User: The target is the molybdopterin synthase sulfur carrier subunit from a Gammaproteobacteria bacterium.

Target sequence: MIKVRYIGMLSTNLEQDEEEVEWNEALSDVAALIDTICEGRAEVWSQSLHQKNLLISVNNSMVKANQLLSDGDEVMLLPPMSGG

Starting antibody Fv, numbered sequentially along each chain: VH: QVQLVQSGGEVKKPGASVKVSCKASGYIFEYDGISWVRQAPGQGLEWMGWIFPLYGDTNYEQKFQGRVTMTTDTSTGTAYMELRSLTSDDTAVYYCARGVLPPPGEEPEDGLDVWGQGTTVTVSS VL: DIQLTQSPDSLAVSLGERATINCKSSQSLLSSYNGKNYLAWYQQKPGQPPKLLIYWASTRASGVPDRFSGSGSGTDFTLTISSLQAEDVAVYYCQQDLIFPLTFGGGTKVDIK

This is the structural model for those sequences.
């Protein structure tokens, strides 16, 4: 399982603090994870998670979207400063 | 115009620490990451780590893990890099550079687009 | 970690002639998310900081002359200076920013023949 946490305004806008996503080899990186999370959900999910300058942490280290994932990783998604 | 202005050069003894400052101007400091890159005399570029000022979160290159601390002061728009337990192998020019956001979405630009002038740190007995 | 190998280490080119610099990555720099290659090129003149020339393998940064072009995809990339000028004498570095740690190539010194 990959544990995903939504920080600050993301939690508010998505009306959800966290979830677990079943790990498989198709979840090869954070970008793939985000696409999986958004699949089949309301538009606010894609709007929130594909916004400019969304920040990503894996196991308490800031990473780029193509960071590889392993089973058991904890991913935090953090909003940028609003509107920039 | 966007600028990064670094503190002046320093001479240190082995075992000491150095703290280099990088004052940013001309953009919103919190919104863009700062990398620290060093260059030993006659050598190539070596990335040391990255900090995102809004959250203060970092990514350090493993070689420097435990010896480096990167911080920011958002009230002055200043980034800092402290390197501890210096040896002669740490003699280099140290640069701060802006850029490299971790974007899952579409970004209009990329790369380390603004660099400080460099700070020479000399470690000698 | 992603290793970048530049070739040649140095090169001498007559004014007005073409200079070609290669960069090879130990793994693909093509992002699965947006289809961009996360490869940048920098120019560094003596006593100066590096200057960004190219990002995403082929996009010129603002203010960079048209004689600089980048090409390639995946693991093999090229910087071309179509007509070398005197002010182009420098060391050129490739750099990947697909994943941390960011890594640089070893550099290519370009001189006038």
């Amino acid at each position: 399982m990959i544990k995903v946490r939504y920080i600050g305004m993301l939690s508010t806008n998505l009306e959800q603090d966290e979830e677990e996503v079943e790990w498989n080899e198709a979840l090869s990186d954070v970008a793939a994870l985000i696409d999986t999370i958004c699949e089949g959900r309301a538009e606010v999910w894609s709007q929130s998670l594909h916004q400019k300058n969304l920040l990503i942490s894996v196991n308490n280290s800031m990473v780029k979207a193509n960071q590889l994932l392993s089973d058991g990783d904890e991913v935090m998604l953090l909003p940028p400063m609003s509107g920039g | 115009q966007v600028q990064l202005v670094q503190s002046g050069g320093e001479v240190k003894k082995p075992g000491a620490s150095v703290k280099v400052s990088c004052k940013a101007s001309g953009y919103i400091f919190e919104y863009d990451g700062i990398s620290w890159v060093r260059q030993a005399p006659g050598q190539g570029l070596e990335w040391m780590g990255w900090i995102f000022p809004l959250y203060g979160d970092t990514n350090y290159e493993q070689k420097f893990q435990g010896r480096v601390t990167m911080t920011t002061d958002t009230s002055t728009g200043t980034a800092y890099m402290e390197l501890r337990s210096l040896t002669s192998d740490d003699t280099a020019v140290y640069y701060c550079a802006r850029g490299v956001l971790p974007p899952p979405g579409e970004e209009p630009e990329d790369g380390l687009d603004v660099w400080g002038q460099g700070t020479t740190v000399t470690v000698s007995s | 970690d992603i290793q970048l190998t530049q070739s040649p280490d140095s090169l001498a080119v007559s004014l007005g002639e073409r200079a070609t610099i290669n960069c090879k990555s130990s793994q693909s720099l093509l992002s699965s998310y947006n289809g961009k290659n996360y490869l940048a090129w920098y120019q560094q003149k003596p006593g100066q900081p590096p200057k960004l020339l190219i990002y995403w393998a082929s996009t010129r940064a603002s203010g960079v002359p048209d004689r600089f072009s980048g090409s390639g995809s995946g693991t093999d990339f090229t910087l071309t200076i179509s007509s070398l000028q005197a002010e182009d004498v420098a060391v050129y570095y490739c750099q990947q920013d697909l994943i941390f740690p960011l890594t640089f190539g070893g550099g290519t010194k370009v001189d006038i023949k």

Reply: All structures and binding effects here are computational predictions, not experimental findings.

User: Characterise the binding outcome of heavy Tyr55→Asp + heavy Gly105→Lys + light Ile99→Val.

Reply: Predicted binding is impaired, and the variant cannot be placed reliably on the target. In the parent sequence, heavy Tyr55 in CDR-H2 lies against target Leu55 and Leu78 and hydrogen-bonds to the Pro79 backbone. Light Ile99 meets target Asn66, while heavy Gly105 has no lasting contact. A charged aspartate plausibly suits the leucine patch poorly, but the three effects cannot be separated.

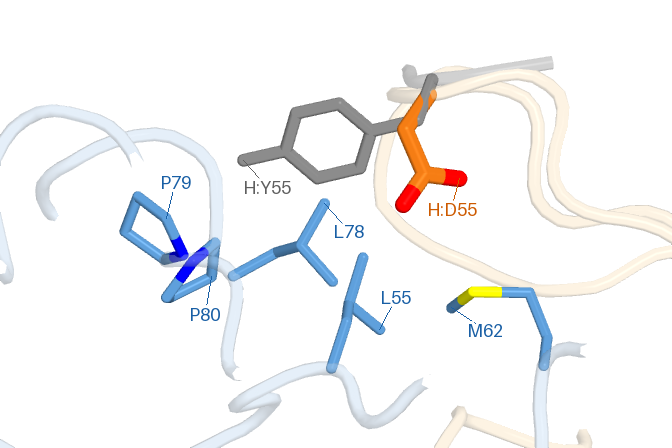
Heavy Tyr55→Asp overlaid on the parent pose near target Leu55, Leu78 and Pro79, with the old side chain gray, the new one orange and target residues blue. Here and below, any dashes link polar atoms that lie close in one sampled model; the text counts only contacts that most of the models share.

User: I'm worried heavy Asp57→Arg might wreck binding. Should I be?

Reply: No, it is predicted to enhance binding, and this variant becomes the parent sequence. Both side chains touch target Met62, but arginine's longer stem may fit against methionine better. In CDR-H3, heavy Leu101 replaces Val100 against target Lys64, and heavy Pro103 reaches target Gln51 and Lys52. Light Ser32 loses its hydrogen bonds to target Asp29 and Asn66.

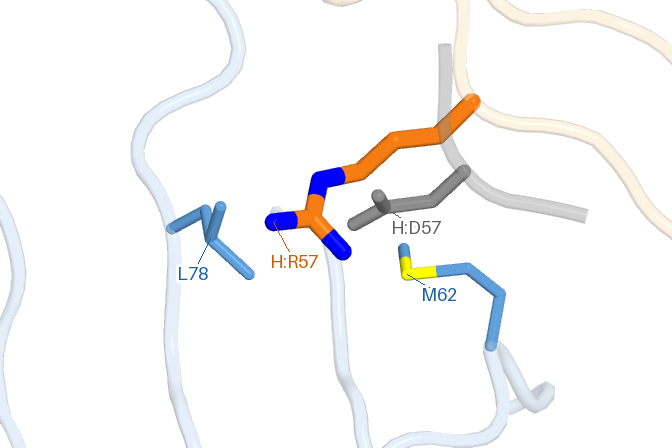
Heavy Asp57→Arg beside target Met62 and Leu78.

User: Is heavy Tyr55→Met + light Ile99→Phe + light Phe100→Leu something I'd regret ordering, binding-wise?

Reply: Probably; predicted binding gets much worse, with no dependable binding arrangement. The variant removes the heavy Tyr55 ring from the leucine patch and the light Phe100 ring from target Val63 and Lys64, while adding bulk beside target Asn66. All the replacements are hydrophobic, so hydrophobicity alone seems insufficient.

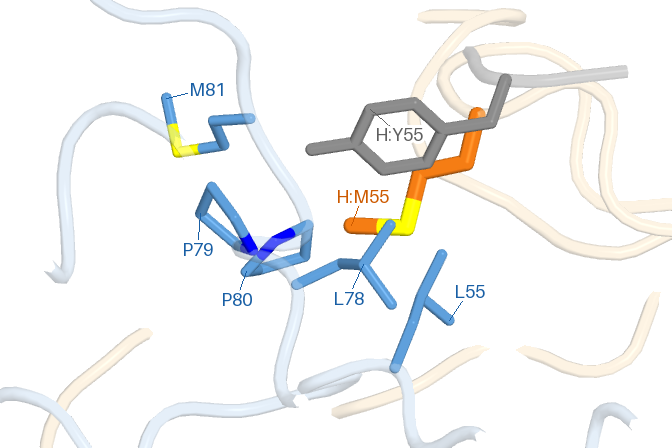
Heavy Tyr55→Met overlaid on the parent pose near target Leu55, Leu78 and Pro79.

User: Can light Phe100→Leu alone be regarded as beneficial for engagement of the target?

Reply: No, it is predicted to be highly detrimental, and the placement is again uncertain. This CDR-L3 phenylalanine rests against target Val63 and Lys64. Its broad, flat ring probably covers that stretch in a way the smaller, branched leucine cannot.

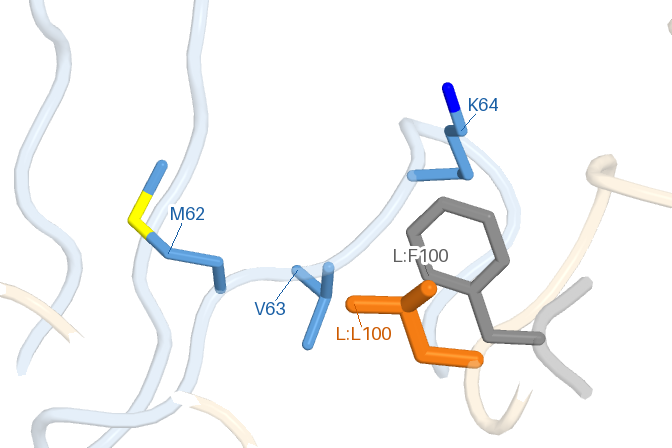
Light Phe100→Leu with target Met62, Val63 and Lys64.

User: Predict the direction in which heavy Tyr55→Gln shifts affinity for the target.

Reply: Downward; predicted affinity drops. Glutamine still touches target Leu55 but gives up Leu78 and Pro79, including the backbone hydrogen bond. Elsewhere, light Ser32 regains its bond to target Asp29 and heavy Pro103 leaves target Gln51. A flexible polar side chain seems a poor substitute for a ring on this nonpolar surface.

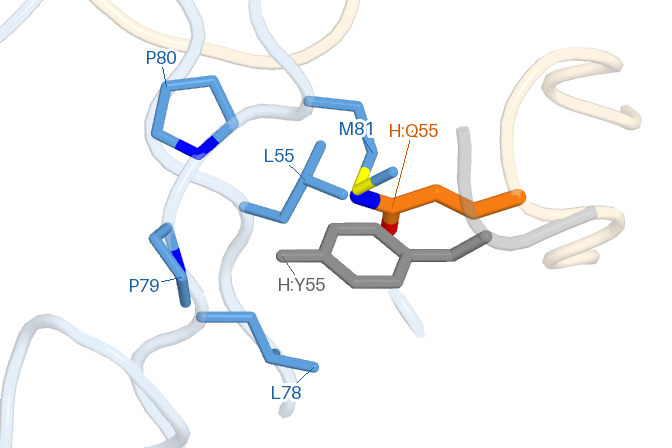
Heavy Tyr55→Gln near target Leu55, Leu78 and Pro79.

User: What is the binding outcome of heavy Glu107→Ser?

Reply: Predicted binding is severely impaired. Neither side chain holds a persistent contact with the target at this CDR-H3 position, so the contacts do not explain the loss. An effect on loop shape or overall charge is possible but unproven.

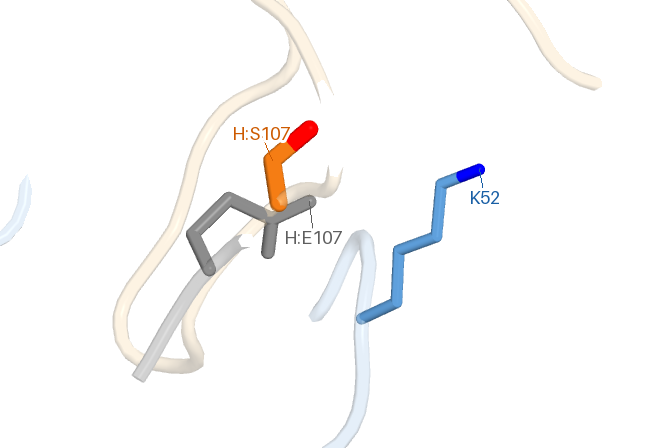
Heavy Glu107→Ser with target Lys52.

User: Should I worry that heavy Tyr55→Trp might wreck binding?

Reply: Yes, binding is predicted to worsen. Tryptophan keeps the contacts with target Leu55, Leu78 and Pro79 and even reaches Ile7, but the hydrogen bond to the Pro79 backbone disappears. Together with the glutamine result, this suggests the site favors a ring combined with a well-placed hydroxyl over extra bulk.

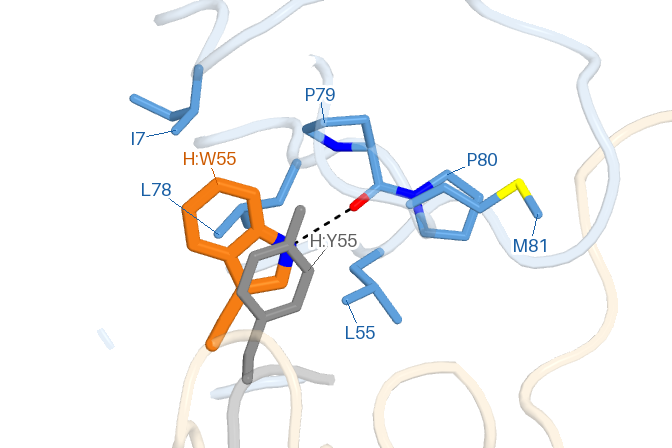
Heavy Tyr55→Trp among target Ile7, Leu55, Leu78 and Pro79.

User: Would I regret ordering heavy Val100→Leu + heavy Gly105→Thr?

Reply: Not really; predicted binding is essentially unchanged, and the parent sequence stays. Heavy position 100 trades a glancing contact with target Asn53 for one with Lys64, and heavy position 105 stops grazing target His50. Heavy Leu101 and Pro103 lose their contacts, while light Ser32 regains a hydrogen bond to target Asn66. These CDR-H3 contacts appear peripheral, or the changes offset each other.

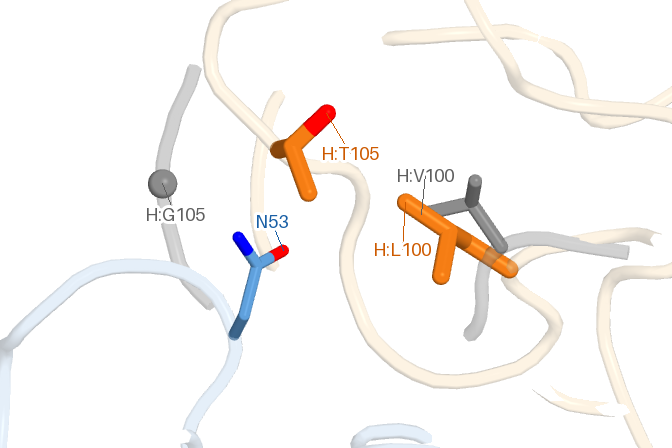
Heavy Val100→Leu + heavy Gly105→Thr near target Asn53, with the parent overlaid on the variant's pose.

User: Can light Ile99→Leu be regarded as beneficial for target engagement?

Reply: Yes, it is predicted to be beneficial, and it is carried forward. Leucine touches target Asn66 just as isoleucine does. Light Tyr33 gains a hydrogen bond to the target Gln51 backbone, and heavy Pro108 meets target Lys52. Heavy Tyr55, Leu101 and Pro103 loosen from target Pro79, Lys64 and Gln51, respectively. Moving the side-chain branch away from the backbone may let the loops settle more favorably.

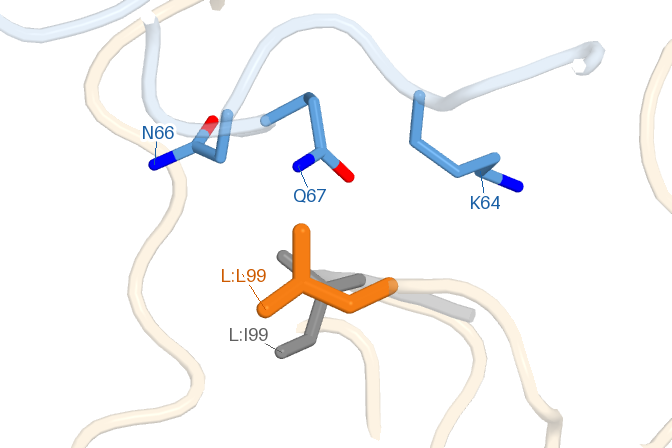
Light Ile99→Leu beside target Lys64, Asn66 and Gln67.

User: Which way does heavy Arg57→Asp shift affinity?

Reply: Sharply downward, according to the prediction. Arginine now spans target Met62 and Met76, whereas aspartate reaches only Met62. The antibody shifts on the target: heavy Pro103 and Pro104 pick up target Asn53 and Leu54, but light Tyr33 loses target Ala65 and its bond to Gln51. This supports the idea that arginine's reach matters, though charge may contribute too.

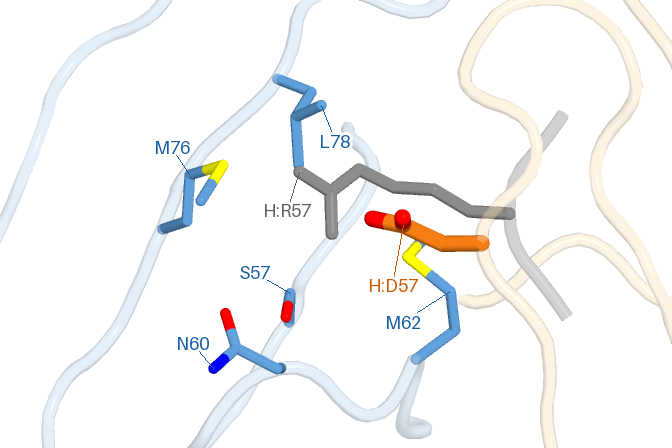
Heavy Arg57→Asp near target Met62, Met76 and Leu78.

User: Characterise the binding outcome of heavy Tyr31→Lys + heavy Leu54→Phe + heavy Pro104→Lys.

Reply: Predicted binding is about the same, so the parent sequence is kept. All three original residues touch target Met81. Heavy Lys31 and Phe54 still do, although position 54 loses target Ser82, and heavy Lys104 only brushes target Gly84. Heavy Pro108 leaves target Lys52, and light Tyr33 loses its bond to target Gln51. The target's tail seems to accept varied partners.

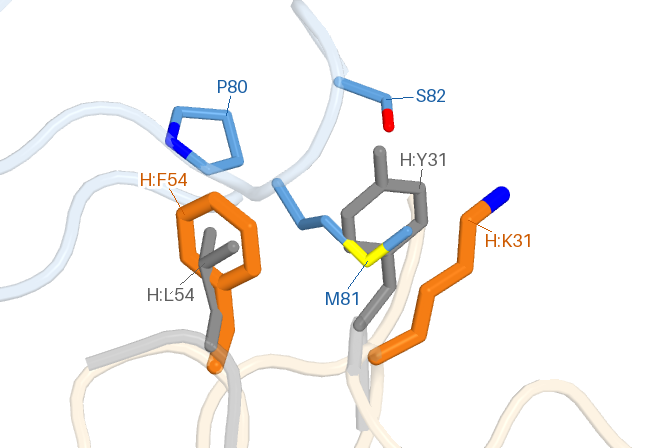
Heavy Tyr31→Lys + heavy Leu54→Phe around target Pro80, Met81 and Ser82.

User: I'm worried heavy Phe52→Leu + heavy Tyr55→Arg might wreck binding. Should I be?

Reply: Yes, binding is predicted to worsen greatly, and no trustworthy complex emerges. Both original rings lie against target Leu55, with the tyrosine also engaging Leu78 and the Pro79 backbone. Removing both and introducing a charge probably disrupts this hydrophobic cluster, though the share due to heavy Phe52 is unknown.

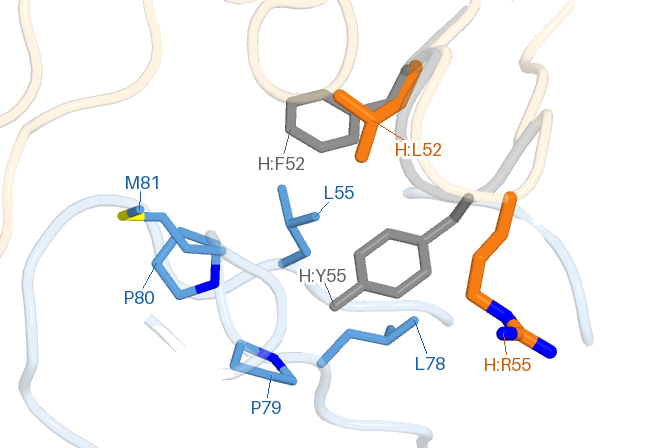
Heavy Phe52→Leu + heavy Tyr55→Arg overlaid on the parent pose near target Leu55, Leu78 and Pro79.

User: Is light Phe100→Ile something I'd regret ordering?

Reply: Probably; predicted binding is far weaker, and the docking is unreliable. In this parent sequence, phenylalanine covers target Met62, Val63 and Lys64. Isoleucine fares as poorly as leucine, strengthening the inference that the site needs the size and flatness of a ring.

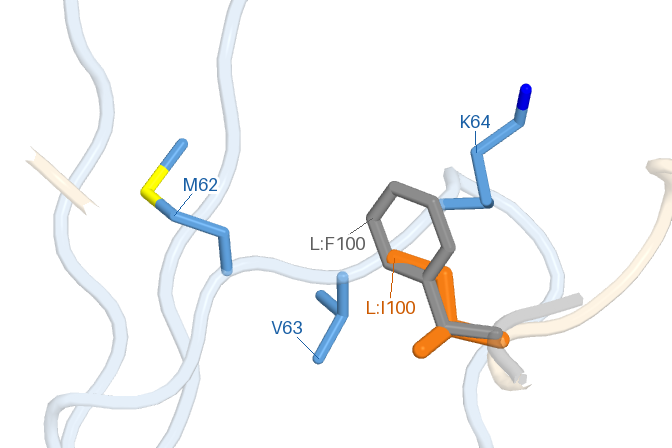
Light Phe100→Ile overlaid on the parent pose beside target Met62, Val63 and Lys64.

User: Is light Ser32→Val + light Leu99→Lys beneficial for engaging the target?

Reply: No, it is predicted to be very detrimental, leaving the antibody's position unresolved. Both original residues meet target Asn66, serine through a hydrogen bond and leucine through close packing. Valine has no hydroxyl, and lysine brings a positive charge near target Lys64. Either could be responsible.

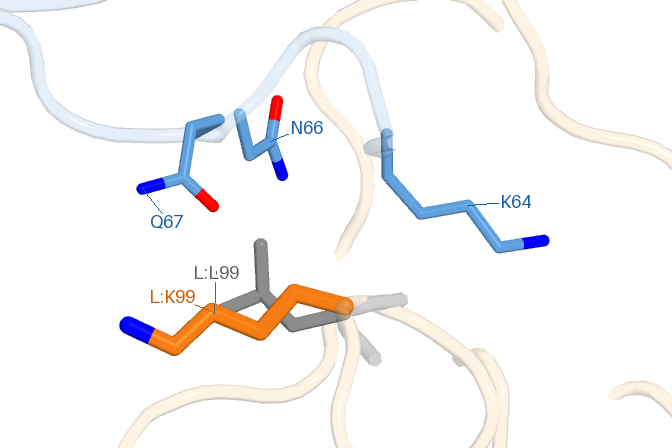
Light Leu99→Lys near target Lys64, Asn66 and Gln67.

User: Predict the direction in which heavy Asp32→Gln + heavy Pro103→Leu shifts affinity.

Reply: Upward; predicted affinity rises, and both substitutions join the parent sequence. Heavy Pro103 has no stable target contact at this stage, whereas leucine lies against target Met81, a natural hydrophobic pairing. Heavy position 32, in CDR-H1, has none before or after. The new contact may help, but so may removing a negative charge or a rigid proline.

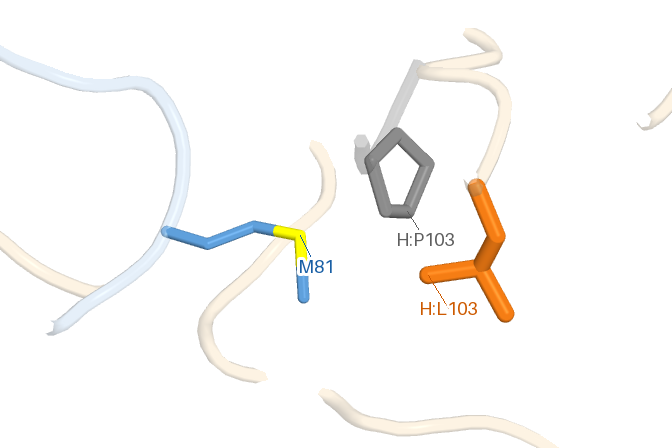
Heavy Pro103→Leu beside target Met81, with the parent overlaid on the variant's pose.

User: What binding outcome follows from heavy Arg57→Asp + heavy Leu103→Ile + light Leu99→Ser?

Reply: Predicted binding is badly impaired, with no convincing placement. The substitutions shorten the side chain spanning target Met62 and Met76, reshape the one on Met81, and shrink the one against Asn66. Heavy Arg57→Asp is very unfavorable alone in an earlier parent sequence, so this says little about the other two.

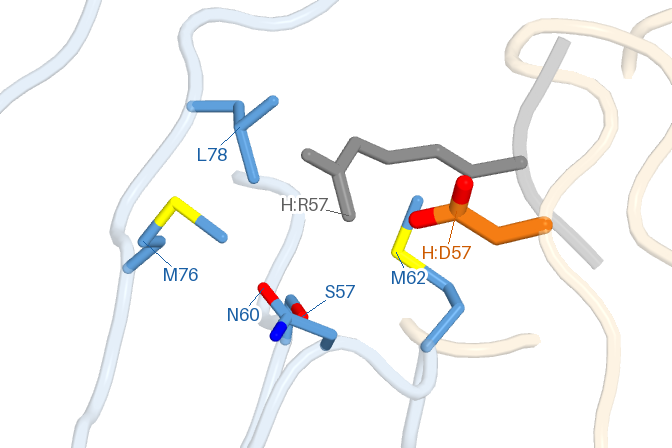
Heavy Arg57→Asp with target Asn60, Met62 and Met76.

User: Might light Lys36→Arg wreck binding?

Reply: Yes, binding is predicted to worsen substantially. The charge is conserved, and neither side chain at this CDR-L1 position maintains contact with the target, so the contacts offer no explanation.

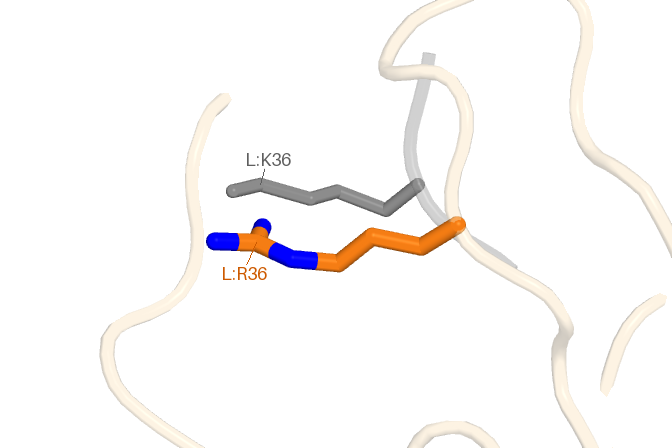
Light Lys36→Arg, with no target residue close enough to show.

User: Would I regret ordering light Lys36→Arg + light Tyr38→Glu + light Thr59→Ser?

Reply: No, it improves predicted binding and becomes the parent sequence. None of these positions steadily touches the target, before or after. However, light Asp97 exchanges a backbone hydrogen bond for a salt bridge with target Lys64, light Tyr33 gains target Ile34, and heavy Trp50 gains target Leu55, while heavy Leu101 leaves target Asn53. The benefit appears indirect and dependent on context, since light Arg36 alone is unfavorable. Light Glu38 might balance its charge, but no variant isolates that effect.

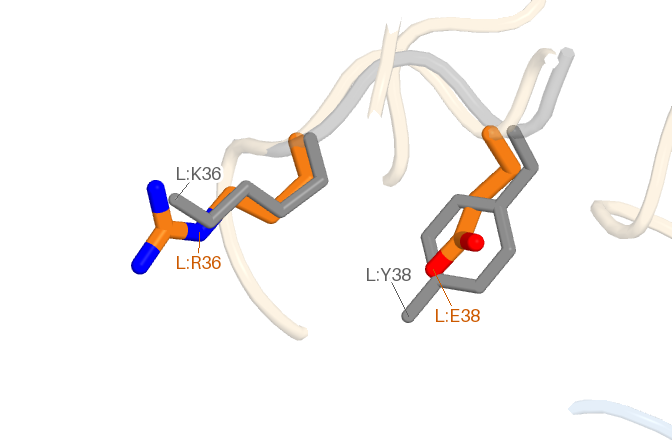
Light Lys36→Arg + light Tyr38→Glu, with no target residue close enough to show.

User: Which design is best overall, and what does this target want from a binder?

Reply: The best design carries heavy Asp32→Gln + Asp57→Arg + Pro103→Leu and light Lys36→Arg + Tyr38→Glu + Thr59→Ser + Ile99→Leu. It is predicted to bind far better than the start, with a confidently modelled interface.

Final sequence: VH: QVQLVQSGGEVKKPGASVKVSCKASGYIFEYQGISWVRQAPGQGLEWMGWIFPLYGRTNYEQKFQGRVTMTTDTSTGTAYMELRSLTSDDTAVYYCARGVLPLPGEEPEDGLDVWGQGTTVTVSS VL: DIQLTQSPDSLAVSLGERATINCKSSQSLLSSYNGRNELAWYQQKPGQPPKLLIYWASSRASGVPDRFSGSGSGTDFTLTISSLQAEDVAVYYCQQDLLFPLTFGGGTKVDIK

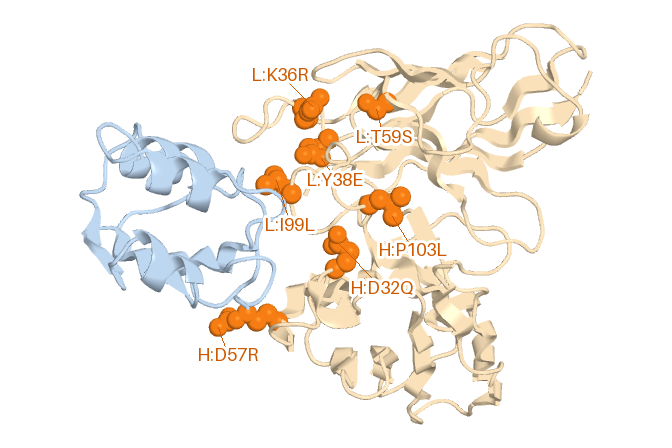
The final complex, with the target pale blue, the binder pale orange and side chains that differ from the start as orange spheres.

The predictions favor aromatic rings on two patches. Heavy Trp50, Phe52 and Tyr55 gather around target Leu55, with the tyrosine also covering Leu78 and hydrogen-bonding to the Pro79 backbone. Light Phe100 covers target Met62, Val63 and Lys64. Beside target Met62, they favor long arginine at heavy 57, while heavy Asn59 bonds to the target backbone.

Around target Asn66, the favored design has leucines at light 98 and 99 and hydrogen-bonding serines at light 31 and 32. Light Asp97 supplies a negative charge for target Lys64, and light Tyr33 lies against target Ala31, Ile34, His50 and Ala65. Partners for target Met81 look more negotiable, and the heavy Leu103 contact there does not persist in the final complex.

The predictions argue against replacing heavy Tyr55, even with tryptophan, putting leucine or isoleucine at light 100, or restoring aspartate at heavy 57. They also disfavor heavy Glu107→Ser and light Lys36→Arg on its own, so a position without a target contact is not necessarily free to change.